A site made of β-strands and loops poses a mixed chemical problem: a binder has to cover nonpolar side chains while replacing the hydrogen bonds that any buried polar group gives up with water. The target here was an AbrB/MazE/SpoVT family DNA-binding domain-containing protein from Candidatus Bathyarchaeota archaeon, and the binder was a 94-residue minibinder.

Target sequence: MVNTMDGMTMTINVAKSFLGKNVNLHLKDGSVIVNVRVDKIQKDPSKREIFLKCIPYGQDSFISLPLKRVSWAKMLDINLIQVLDRKSN

Starting binder sequence: SQVEILREAIRLDPNVRILLRRALRAVEAGRQYVELEEGDAVLRIRPAKPSSLGPSEALFKLTVRNRRTGRSYIFNLASGEELLELIRRALAGQ

Here is the predicted structure of the unmutated complex.
């Protein structure tokens, strides 16, 4: 295995950094879910599994995705544009 | 960007380009439901929330899947116009 993130699972701390952000989710099987907002990180009360609760763009309902299926996420330009609009100029 | 992700799907499987060209014609003709195959590539377009007021109010999901590996690219789109723009731009990149 080369030094890539393809086989690695996103840690809970990295997932927290995406709370409130619009992202593309890159899954461990190579799948990509485009343009969802990370709304919540939910732990199973038995501590068996951690879920990302995400709102697909244009929708008002959640999808629930086990964190263990997620390899990495990329922040979308929409969030970056909002930050730049606010403070950089 | 969404366009870059869809272009990557085309790069990994050129059959996806064939499916996108066919899907573009179908959506331009007003179809909201499209399901096409070429080789291992499967393309599906479905409204997520169909609208009686027409496609401009519909939410769309575009899925491109490799049926051999199960790898999927899922795009959540707010309108038929956004769907058309995504497909056109992905195909226009040569």
């Amino acid at each position: 295995m080369v030094n890539t993130m393809d086989g690695m699972t996103m840690t809970i701390n990295v997932a927290k950094s995406f709370l409130g952000k619009n992202v593309n989710l890159h899954l461990k099987d190579g799948s990509v879910i485009v343009n969802v907002r990370v709304d919540k990180i939910q732990k199973d009360p038995s501590k068996r599994e951690i879920f990302l609760k995400c709102i697909p763009y244009g929708q008002d309902s959640f999808i629930s995705l086990p964190l263990k299926r997620v390899s990495w996420a990329k922040m979308l330009d929409i969030n970056l544009i909002q930050v730049l609009d606010r403070k950089s100029n | 960007s969404q366009v870059e992700i869809l272009r990557e799907a085309i790069r990994l499987d050129p059959n996806v380009r064939i499916l996108l060209r066919r899907a573009l014609r179908a959506v331009e003709a007003g179809r909201q439901y499209v399901e096409l195959e070429e080789g291992d590539a499967v393309l599906r377009i479905r409204p997520a929330k169909p609208s009686s007021l027409g496609p401009s109010e519909a939410l769309f999901k575009l899925t491109v899947r490799n049926r051999r590996t199960g790898r999927s690219y899922i795009f959540n789109l707010a309108s038929g116009e956004e769907l058309l723009e995504l497909i056109r731009r992905a195909l226009a990149g040569q």

Each trial mutated the binder and compared it with the baseline, the best design up to that point. All structures and changes in binding were computed, and none was measured.

## Trial 1: S72N

Following S72N, the complex was predicted to be less stable, and the starting design remained the baseline. Position 72 lay in the binder's fourth strand. Neither version could be placed reliably on the target, so contacts could not explain the result, although asparagine is generally a poor strand former.

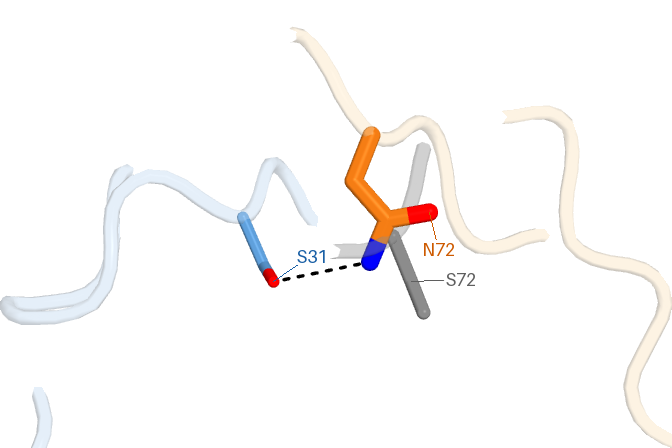
S72N near target S31, with the old side chain in gray, the new one in orange and the target in blue. The close-ups each come from a single predicted structure, whose polar contacts are dashed; the text follows the consensus of the predictions, so the two can differ.

## Trial 2: R71Y+A78L

When introduced into the starting binder, R71Y+A78L impaired predicted binding. An aromatic ring replaced a positive charge in the fourth strand, and a loop alanine became bulkier. The binding geometry was uncertain before and after, leaving the cause open.

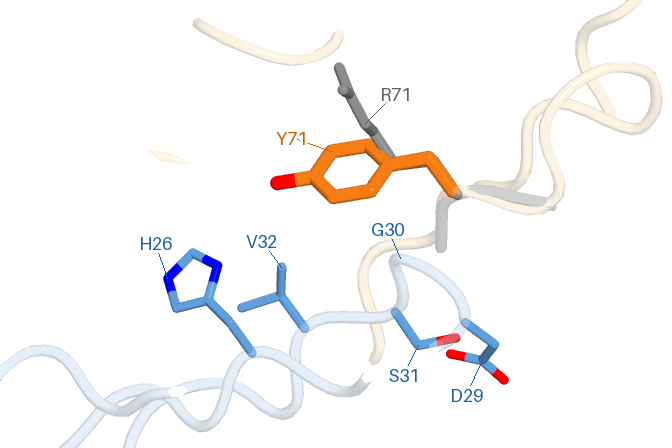
R71Y near target H26, D29, G30, S31 and V32, with the old binder laid onto the new pose.

## Trial 3: N76Y

Per the model, N76Y probably impaired recognition of the target. It exchanged a compact amide in the fourth strand for a large phenol. Again, neither complex was defined well enough to interpret.

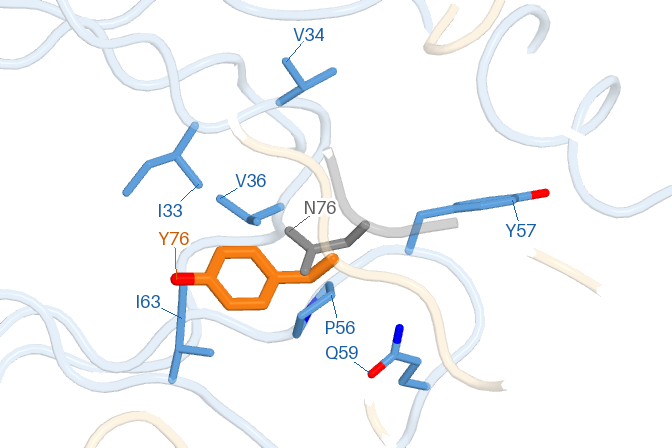
N76Y among target residues including V34, P56 and Y57.

## Trial 4: S72T+E82V

For S72T+E82V, the prediction was greatly enhanced binding, and this variant became the baseline. The previously uncertain complex now had a defined geometry. Binder T72 paired its backbone with that of target V32 and also used its backbone to hydrogen-bond to target S31. Binder V82, in the third helix, only grazed target Q82 and L84.

Threonine is β-branched and favors extended structure, so it may have steadied the pairing strand, which would also fit the poorer result with asparagine. Removing the glutamate's charge could have mattered too, and neither mutation was tested alone.

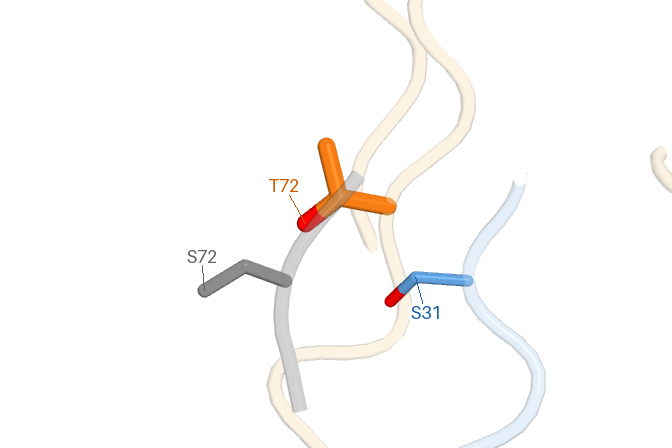
S72T beside target S31.

## Trial 5: F75W+N76S

In the F75W+N76S mutant, predicted binding was sharply diminished. In the baseline's fourth strand, F75 rested on target V34, while N76 hydrogen-bonded to the target at V34 and N35 and lay against its P56. The mutant had no dependable orientation on the target. The larger indole may have crowded the paired strands, or serine may have been too short to replace the amide.

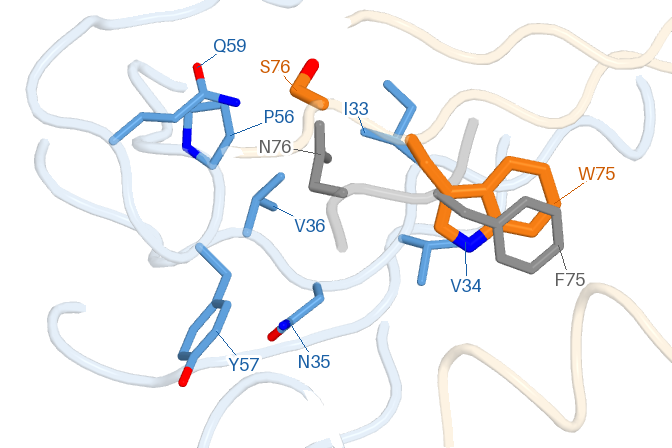
F75W+N76S with target residues including V34, N35 and P56.

## Trial 6: I5F+F75V

Following I5F+F75V, the modelled complex was far less stable. Binder I5, in the first helix, had packed against target V32 and V34, sharing the latter with binder F75. The mutant could no longer be positioned with confidence. Both replacements were hydrophobic, suggesting that this patch depended on side-chain shape as well.

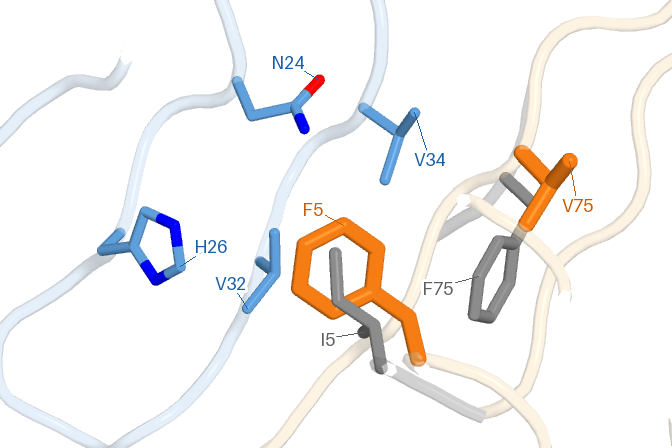
I5F+F75V near target N24, H26, V32 and V34.

## Trial 7: A78T

Introducing A78T weakened predicted binding. Both alanine and threonine at this loop position sat against target Y57 and Q82, so the contacts did not explain the decline. A branched, partly polar side chain may have fitted less comfortably than a methyl group.

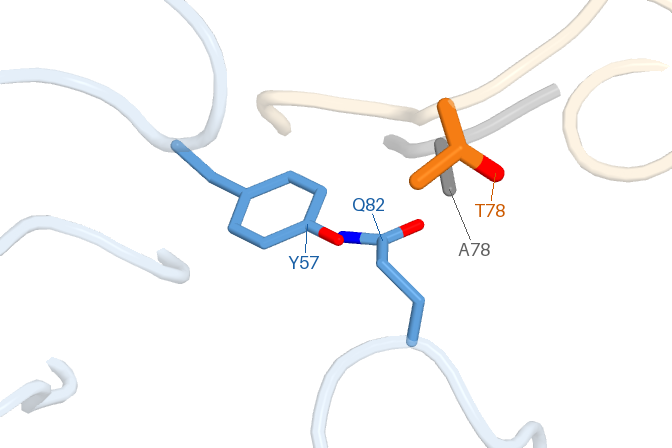
A78T beside target Y57 and Q82.

## Trial 8: K61V

According to the model, K61V probably enhanced recognition, and it was carried forward. In the binder's third strand, lysine and valine alike made only glancing contact with target Q59. The gains came elsewhere: binder A48 met target Q59, and binder R89 hydrogen-bonded to the backbone of target D85. Valine's preference for strands may have helped indirectly by firming the binder's sheet.

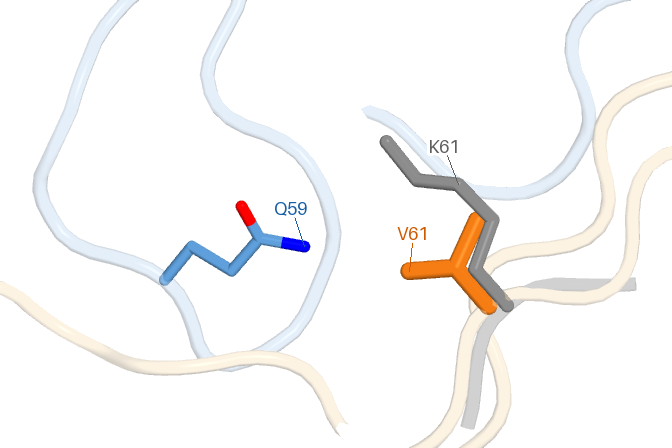
K61V near target Q59.

## Trial 9: I5V

The prediction for I5V was a large reduction in binding. Valine still touched target V32 and V34, but binder A78 lost contact with target Q82, and binder R89 lost its bond to target D85. Removing a single methylene may have loosened the hydrophobic cluster enough to shift the binder.

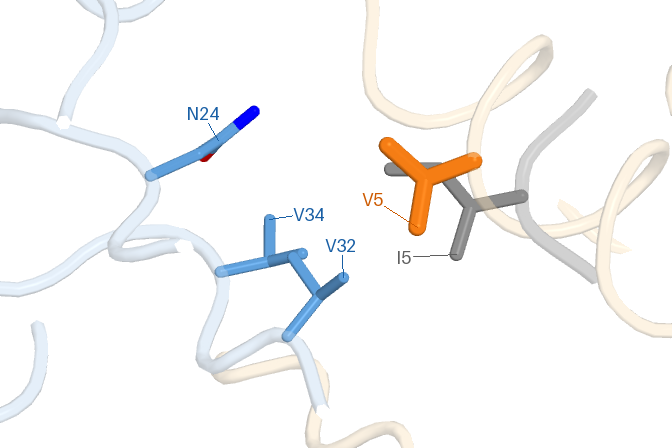
I5V with target N24, V32 and V34.

## Trial 10: I5K

The I5K mutant showed greatly diminished binding in the model. Where isoleucine had covered target V32 and V34, lysine gave no well-defined complex. A flexible, charged side chain was probably a poor partner for these valines, which could not compensate it for lost hydration.

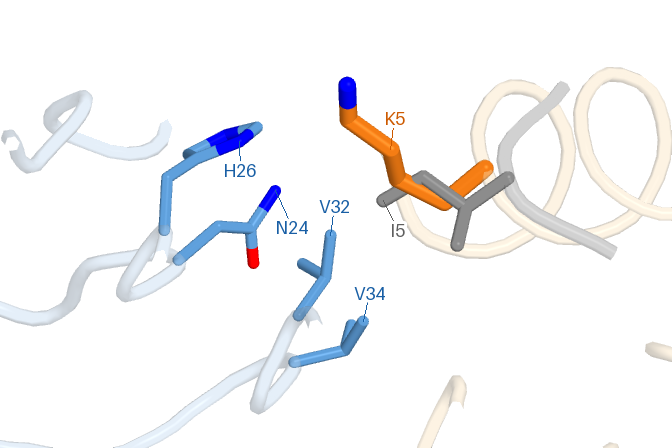
I5K near target N24, H26, V32 and V34.

## Trial 11: L59I

Following L59I, the complex was predicted to be about equally stable, and the baseline was retained. Both isomers packed from a binder loop onto target Y57 and G58, consistent with a conservative exchange. An added hydrogen bond between binder N76 and target Q59 brought no clear benefit.

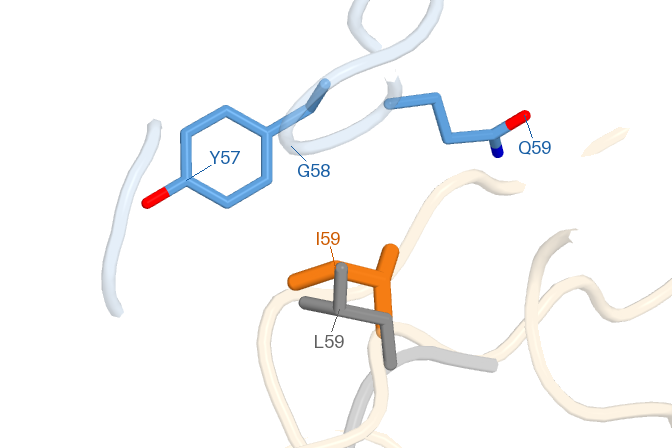
L59I beside target Y57, G58 and Q59.

## Trial 12: A78K

When introduced into the baseline, A78K impaired predicted binding. Lysine kept alanine's contact with target Y57 but lost the one with target Q82. Together with A78T, and consistent with the double mutant containing A78L, this suggested a preference for a small residue.

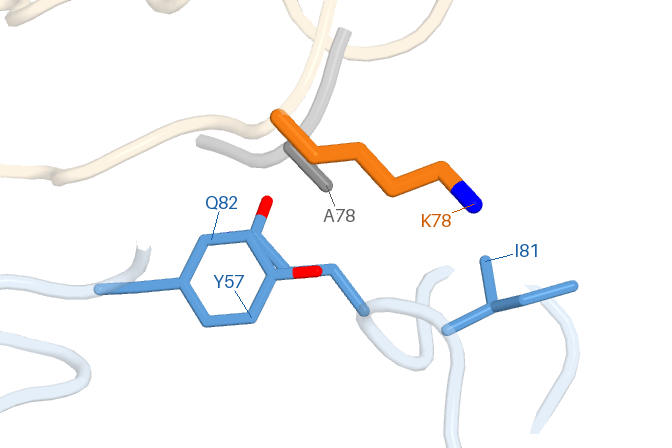
A78K with target Y57, I81 and Q82.

## Trial 13: Y73W

Per the model, Y73W probably left recognition about the same, and it was not adopted. Either ring at this fourth-strand position covered target V32, so the larger one appeared to be tolerated. Binder R71 gained a hydrogen bond to the backbone of target G30 without evident advantage.

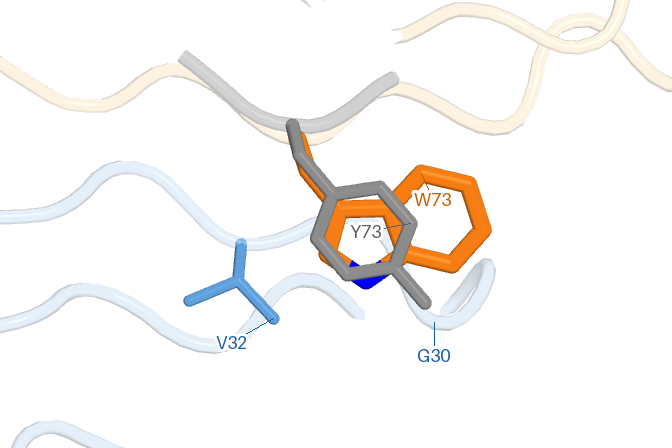
Y73W near target G30 and V32.

## Trial 14: I5F+N76W

For I5F+N76W, the computed outcome was much weaker binding. Binder I5 had covered target V32 and V34, and binder N76 had hydrogen-bonded to target V34 and N35, but the mutant lacked a reliable placement. Both mutations added bulk at close contacts, and tryptophan also removed the amide. Either could have been responsible.

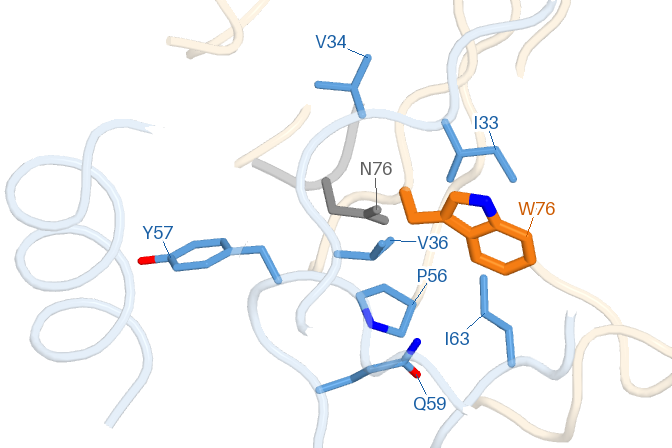
N76W among target residues including V34, P56 and Y57.

## Trial 15: L59P

In the L59P mutant, predicted binding was enhanced, and the mutation joined the baseline. Leucine had touched target Y57 and G58, whereas proline touched only G58. Binder A48 moved its contact from target Q59 to G58, and binder N76 gained packing against target N35. Proline restricts the backbone and may have settled the loop in a way that leucine and isoleucine could not.

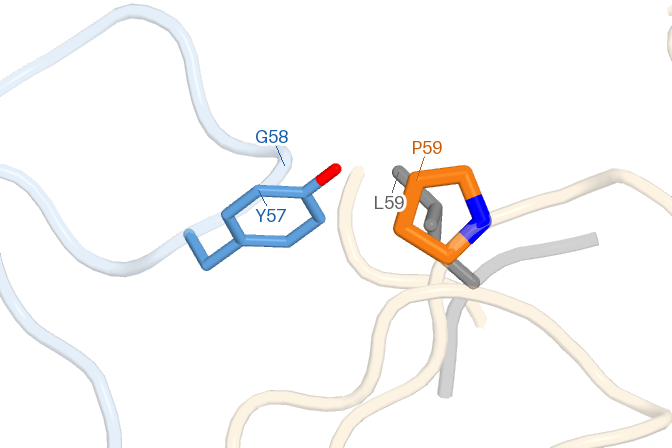
L59P beside target Y57 and G58.

## Trial 16: R71P+Y73L

Following R71P+Y73L, the modelled complex was far less stable. Binder R71 had hydrogen-bonded to the backbone of target D29 and rested on target G30, while binder Y73 covered target V32. No trustworthy arrangement remained. Proline lacks a backbone NH and may have distorted the fourth strand, but its effect could not be separated from loss of the aromatic ring.

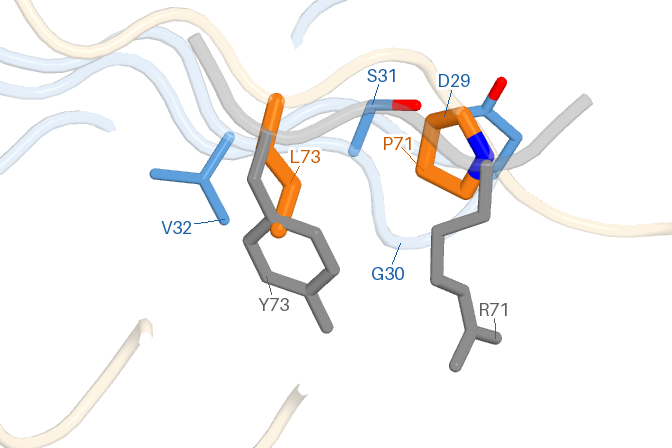
R71P+Y73L laid onto the earlier design's pose, near target D29, G30, S31 and V32.

## Trial 17: E81Q

Introducing E81Q had essentially no effect on predicted binding, and the baseline stood. Neither glutamate nor glutamine at this third-helix position made a persistent target contact, which probably explained why the charge mattered little.

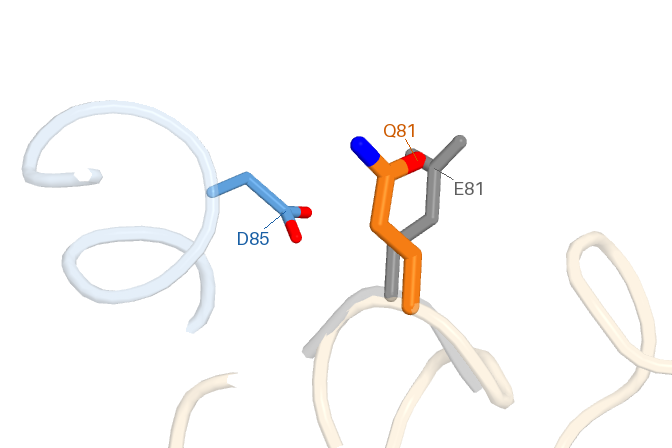
E81Q shown with target D85.

## Overall design and target preferences

The best design carried L59P+K61V+S72T+E82V. It had a confidently modelled interface and was predicted to bind far better than the start.

Final binder sequence: SQVEILREAIRLDPNVRILLRRALRAVEAGRQYVELEEGDAVLRIRPAKPSSLGPSEAPFVLTVRNRRTGRTYIFNLASGEVLLELIRRALAGQ

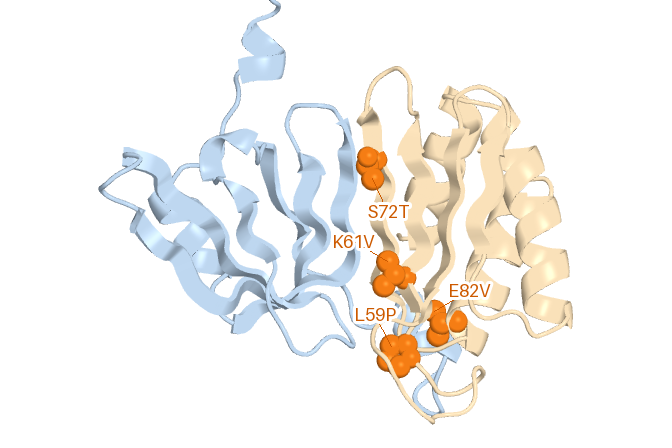
The final complex, with the target in pale blue, the binder in pale orange and side chains that differ from the start as orange spheres.

The predictions favored a binder whose fourth strand paired with target V32 and V34 through the backbones of T72, I74 and N76. The same valines were covered by binder I5, Y73 and F75. Isoleucine was preferred at position 5, and either tyrosine or tryptophan served at 73. Binder R71, F75 and the amide of N76 were best retained, although the evidence in the defined complex came from double mutants. Around this core, the model favored a small alanine at 78 against target Y57 and Q82, a rigid proline at loop position 59, and strand-forming residues at 61 and, more tentatively, 72.

The changes to avoid, by these predictions, were shortening or charging position 5, enlarging position 78, and probably adding bulk at 5 or 76 or proline within the pairing strand. An extra hydrogen bond alone did not ensure better predicted binding.